The target is a DUF2288 domain-containing protein from Mesorhizobium.

Target sequence: MKDGGPEYAQGDRVRLLRLSDEFLSGLPEEDVAELNTLIGREWTVEEWHEELGQLEISNALSQSATIHFAWVPPEWVERIR

Starting nanobody, numbered sequentially along the chain: QVQLVESGGGLVQAGGSLRLSCTASGRTSSIHLVAWFRQAPGKERDRVSAILWSGGRTWYHDSVKGRFTISRDNAKNTVYLQMNSLKPEDTAVYYCAALGRFARGTRSDYNYWGQGTQVTVSS

All structures and binding effects here are model predictions, and experiments might show something different.

## Mutant 1: S29Y and R57T

The binder's S29, in CDR1, grazes target S25 and G26, while R57, in CDR2, hydrogen-bonds to the backbone of target E51 and rests against L52. Relative to the starting sequence, S29Y with R57T makes the predicted interaction weaker. Y29 settles against G26, but T57 loses the hydrogen bond and hardly reaches L52. The shorter side chain at 57 is a plausible cause, though the two effects are not separated.

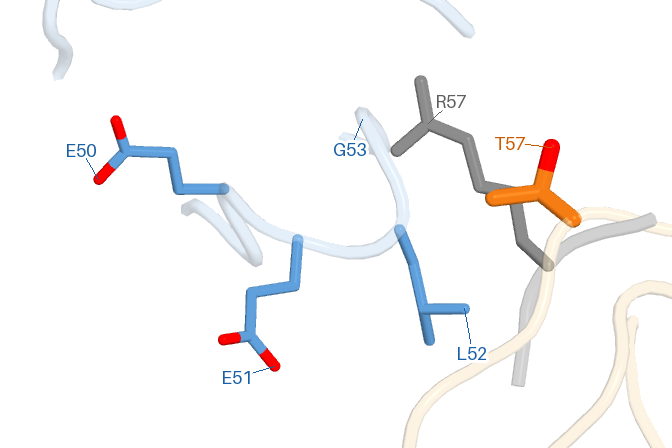
R57T near target E51 and L52, with the old side chain gray, the new one orange and target residues blue. These views use one predicted model apiece and draw its polar contacts as dashes; the text follows the consensus of the predictions, so the two can differ.

## Mutant 2: F102Y

F102, in the binder's CDR3, lies against target L27, D31, L35 and H68, between a helix and a strand. If we introduce F102Y, we see tighter predicted binding. Tyrosine keeps these contacts, adds F23 and hydrogen-bonds to H68, so its hydroxyl probably supplies a polar anchor without sacrificing ring packing. Elsewhere, binder R47 gains a salt bridge to target E51, while R57 and R101 lose hydrogen bonds to the target backbone. This mutant becomes the parent sequence.

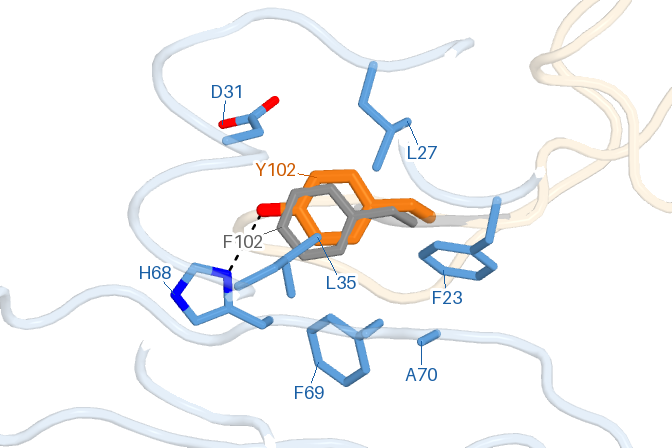
F102Y among target F23, L27, D31, L35 and H68.

## Mutant 3: Y102D and A103N

Binder Y102 occupies the site just described, and A103 forms a backbone hydrogen bond with target F69. Swapping in Y102D and A103N is expected to leave a much weaker binder. No reliable bound structure emerges. Putting a charge in place of a ring, among hydrophobic residues and near target D31, is likely costly, although N103 may contribute.

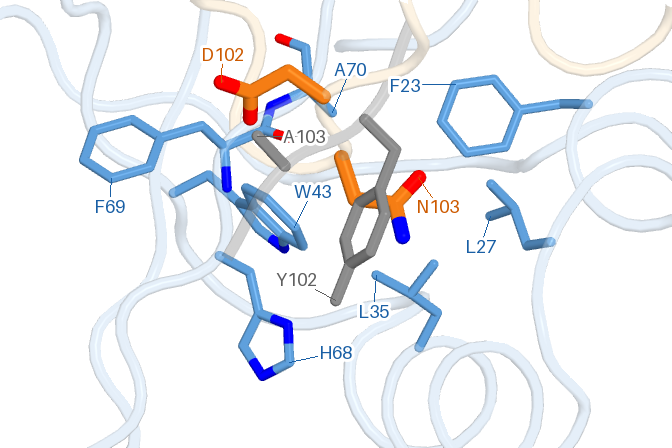
Y102D and A103N overlaid on the parent's pose, near target F23, L35, H68 and F69.

## Mutant 4: G105A

The binder's G105 pairs through its backbone with I67 on the same target strand. G105A pushes predicted binding sharply downward. The backbone bond survives, and binder R57 and R101 gain hydrogen bonds, but L33 leaves target W71 and R47 loses its salt bridge to target E51. These mixed changes do not clearly explain so large a drop.

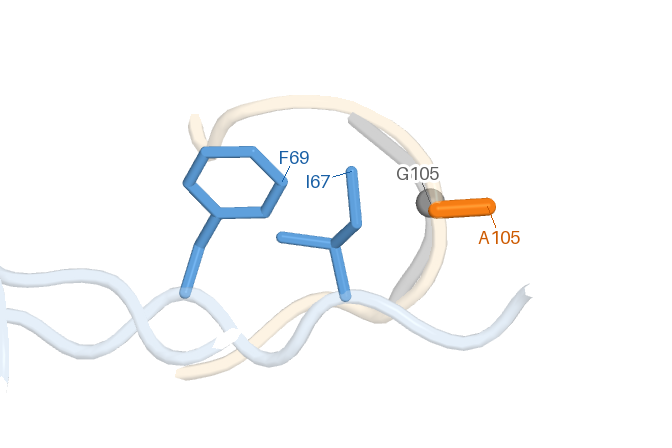
G105A beside target I67 and F69.

## Mutant 5: A50P and Y102F

A50, in CDR2, only brushes target L52, and Y102 hydrogen-bonds to target H68. In the calculations, A50P with Y102F weakens binding. P50 packs against L52, but F102 gives up the H68 bond and the F23 contact. Binder H32 and L33 also lose their hold on target Q54 and W71, respectively. The result fits the preference for tyrosine in mutant 2, though proline may share responsibility.

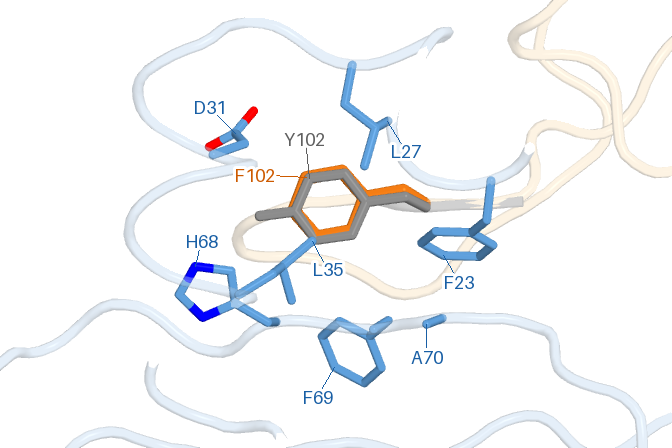
Y102F with target F23, L27, L35 and H68.

## Mutant 6: A103K and S108R

Binder A103 is bonded to the backbone of target F69, while S108, further along CDR3, has only glancing contact with target E56, F69 and W71. With the parent sequence as the baseline, A103K with S108R raises predicted affinity. K103 retains the backbone bond. R108 lies against target E46 and F69 and forms salt bridges with E47 and E56, as binder R107 withdraws from E47. Added positive charge probably suits this acidic surface, but neither substitution is tested alone. Both are carried forward.

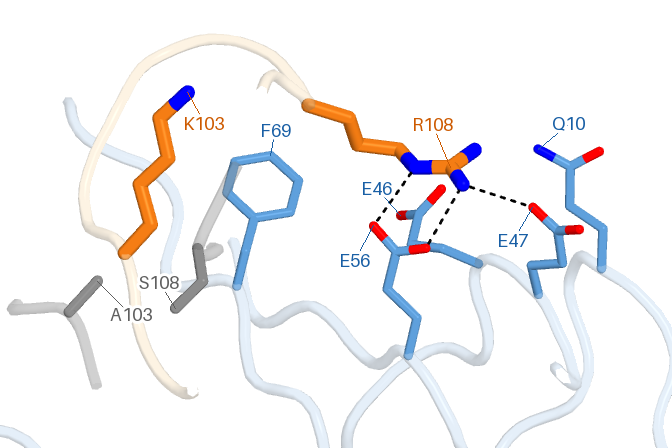
S108R and A103K, with the previous binder overlaid on the new pose, near target E46, E47, E56 and F69.

## Mutant 7: R57I

Binder R57 again hydrogen-bonds to the backbone of target E51 and leans on L52. Relative to the parent sequence, R57I makes the modelled interaction weaker. Isoleucine preserves the L52 packing but has no side-chain hydrogen-bond donor. Together with mutant 1, this suggests a preference for a long, positively charged donor beside the target's E50 and E51.

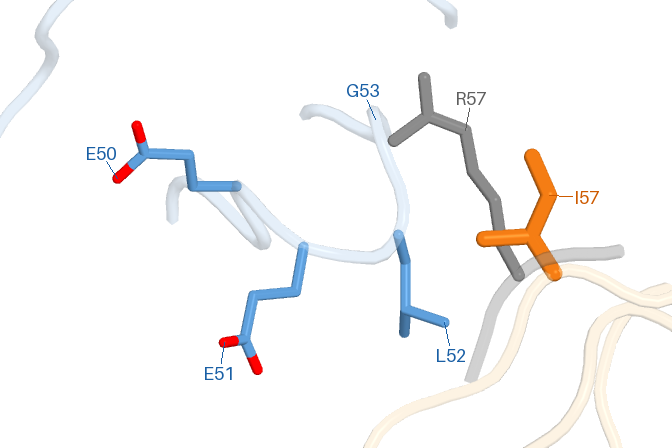
R57I beside target E50, E51 and L52.

## Mutant 8: L99I, G105A and N111D

In CDR3, L99 rests on target W71, G105 pairs with the backbone of target I67, and N111 has no lasting target contact. Introducing L99I, G105A and N111D gives tighter computed binding, and all three enter the parent sequence. I99 stays on W71, D111 remains off the interface, and A105 keeps its backbone bond while now packing against F69. Binder R47 gains a salt bridge to target E47, and R108 packs against target E56.

G105A alone was strongly unfavorable in mutant 4, so its effect may depend on the surrounding loop, or the other substitutions may outweigh it. No single change can be credited.

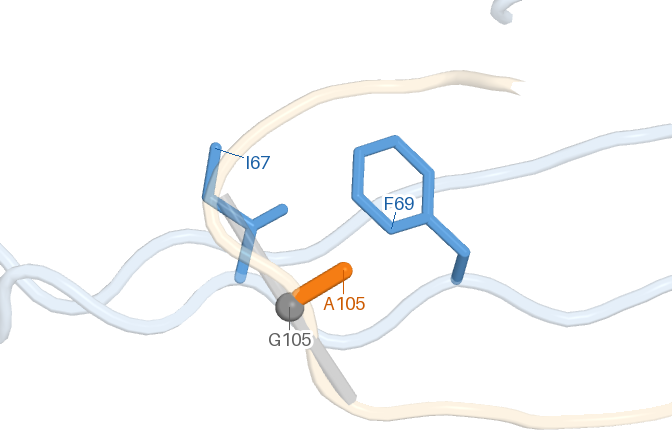
G105A with target I67 and F69.

## Mutant 9: G100D

The binder's G100, in CDR3, just skims target W71. Swapping in G100D leaves a far weaker binder in the model. D100 adds no contact, and the bridge from binder R47 to target E47 disappears. The contacts explain little. The loop may need glycine's conformational freedom, or the acidic target may disfavor a charge here.

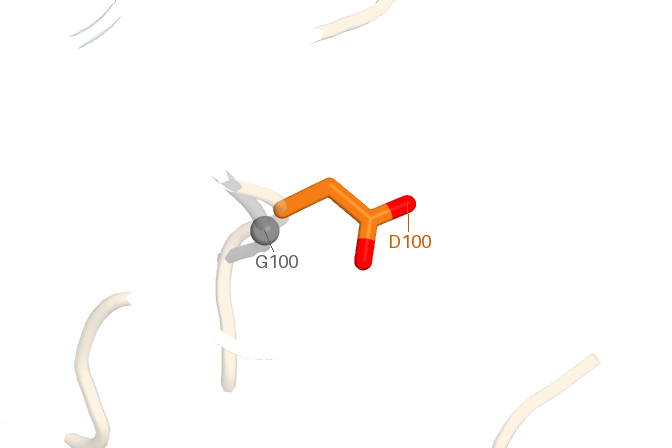
G100D, with no target residue near enough to be drawn.

## Mutant 10: R27W

R27, in the binder's CDR1, makes no persistent contact with the target. R27W moves predicted binding essentially nowhere, and the parent sequence is retained. Tryptophan finds no steady partner either, which probably explains why so different a side chain matters so little.

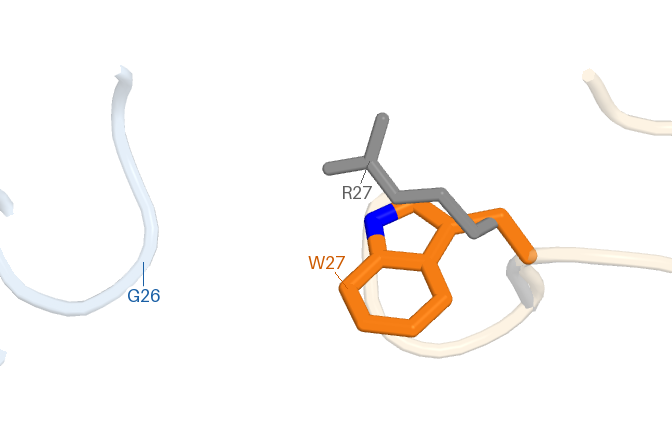
R27W near target G26.

## Mutant 11: Y102A

Binder Y102 touches target F23, L27, D31, L35 and H68. Y102A is predicted to weaken binding greatly. Alanine reaches only F23, the hydrogen bond to H68 is gone, and binder R47 loses its bridge to target E47. This lone substitution is the clearest evidence that the site needs a large side chain to fill it.

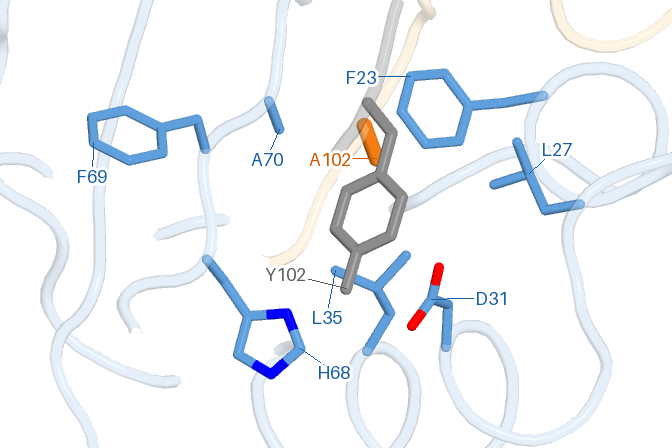
Y102A amid target F23, L27, D31, L35 and H68.

## Mutant 12: T58I

T58, in CDR2, lies at the fringe of target E51 and L52. Against the parent sequence, T58I keeps predicted affinity near baseline and is not adopted. Isoleucine is just as peripheral, so its extra hydrophobic surface presumably has little to bury against.

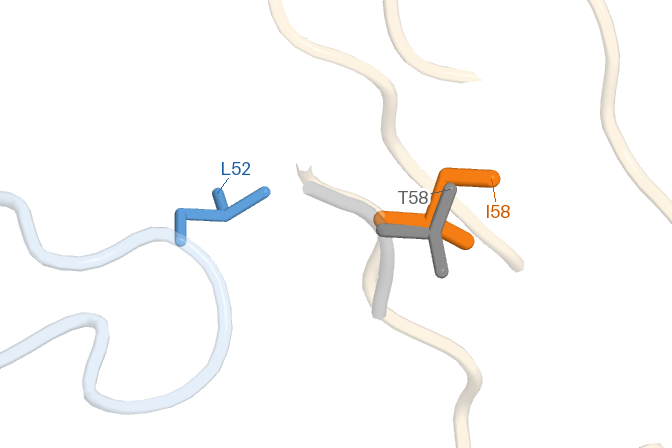
T58I near target L52.

## Mutant 13: R108K

Binder R108 packs against target E46, E56 and F69 and forms salt bridges with E47 and E56. R108K makes the predicted interaction neither appreciably stronger nor weaker, and arginine stays. Lysine reproduces all these contacts, suggesting that reach and positive charge matter more than the shape of the charged group.

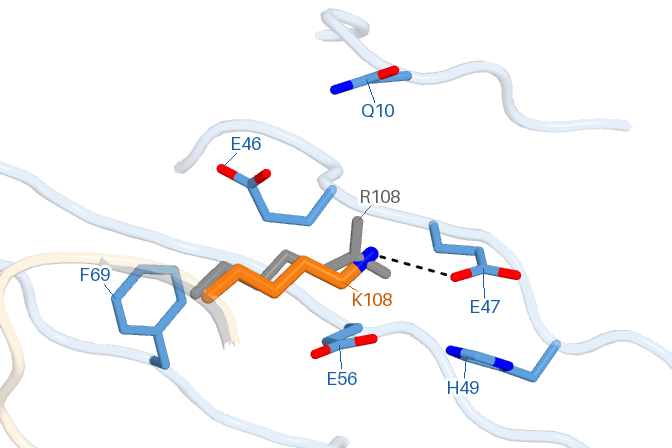
R108K facing target E46, E47, E56 and F69.

## Mutant 14: I99T, Y102S and R104K

Binder I99 rests on target W71, Y102 fills its site between helix and strand, and R104 bridges to target D31 and E34 while lying against H68. With I99T, Y102S and R104K, we see much looser predicted binding. The binder adopts a different pose: T99 has no stable contact, S102 grazes F69 and W71, and K104 moves to F23, hydrogen-bonding to its backbone. Given mutant 11, losing the ring could be enough, so this says little about lysine at 104.

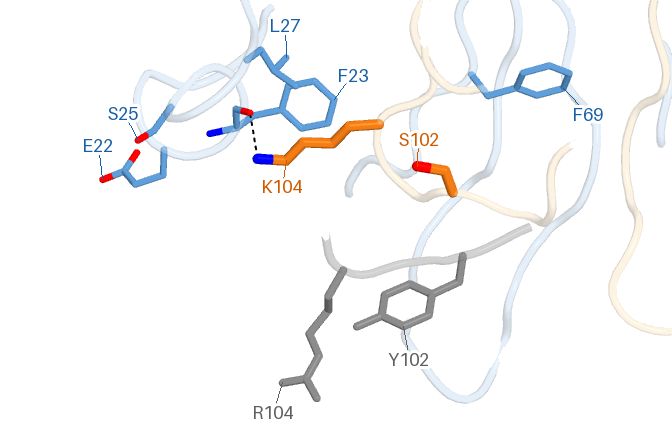
R104K and Y102S, with the previous binder overlaid on the new pose, near target F23, L27 and F69.

## Mutant 15: Y102N, A105M and T106L

Alongside Y102, binder A105 contacts target I67 and F69, and T106 lightly touches target A65 and I67. Swapping in Y102N, A105M and T106L is expected to leave a far weaker binder. The model finds no dependable pose. Removal of the aromatic anchor is again a likely cause, and the bulkier residues might also disturb the strand pairing.

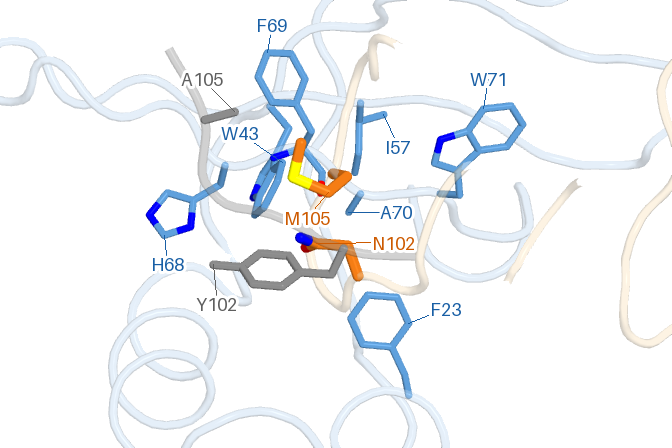
Y102N and A105M overlaid on the parent's pose, near target F23, H68, F69 and W71.

## Mutant 16: W59F and I99F

W59, in CDR2, covers target E51 and L52, and binder I99 sits against target W71. W59F with I99F pushes computed binding steeply downward. Both phenylalanines keep the same partners, although binder L33 loses contact with target L52. A poorer fit from the smaller ring at 59 or the bulkier residue at 99 is possible, but the contacts do not settle the cause.

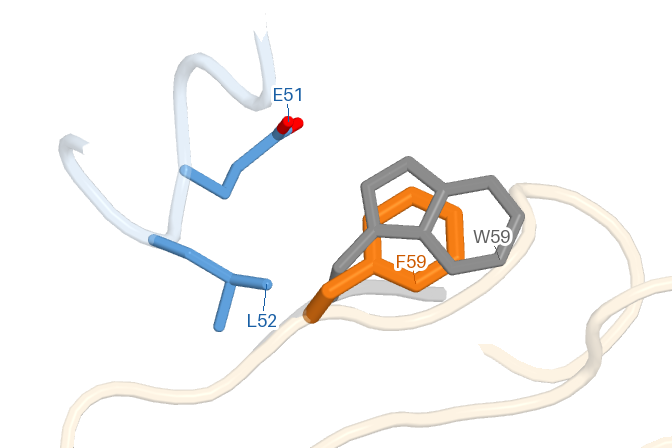
W59F against target E51 and L52.

## What the target favors

The best design is mutant 8, which carries L99I, F102Y, A103K, G105A, S108R and N111D. It has a confidently modelled interface and is predicted to bind far better than the starting nanobody.

Final sequence: QVQLVESGGGLVQAGGSLRLSCTASGRTSSIHLVAWFRQAPGKERDRVSAILWSGGRTWYHDSVKGRFTISRDNAKNTVYLQMNSLKPEDTAVYYCAAIGRYKRATRRDYDYWGQGTQVTVSS

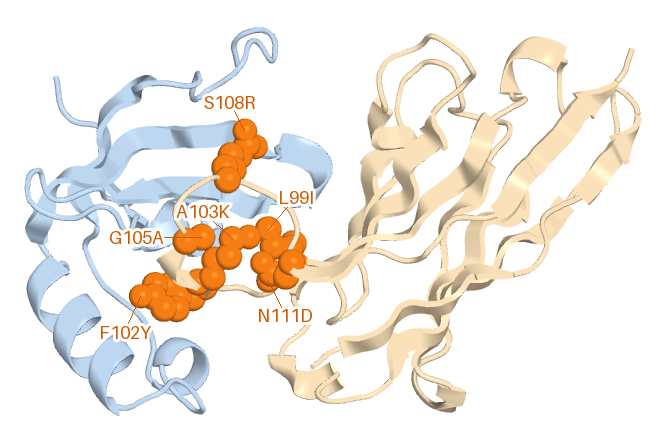
The final complex, with the target pale blue, the binder pale orange and side chains that differ from the start as orange spheres.

The predictions favor a CDR3 that runs along the target's strand, with binder residues 101, 103 and 105 making backbone hydrogen bonds to target W71, F69 and I67. Binder position 102 anchors this arrangement and calls for an aromatic ring, preferably tyrosine, which packs among target F23, L27 and L35 and hydrogen-bonds to H68.

Positive side chains meet the acidic surroundings. Binder R104 pairs with target D31 and E34, arginine or lysine at 108 with target E47 and E56, and framework R47 with target E47. Arginine is also preferred at 57, where it reaches the backbone of target E51. Binder L33, W59 and I99 supply packing over target L52 and W71, and H32 hydrogen-bonds to target Q54.

The predictions argue against small or acidic residues at 102, aspartate in place of G100, isoleucine at 57 and paired phenylalanines at 59 and 99. Positions 27 and 58 tolerate the substitutions tried, while alanine at 105 is supported only in the company of the other retained substitutions.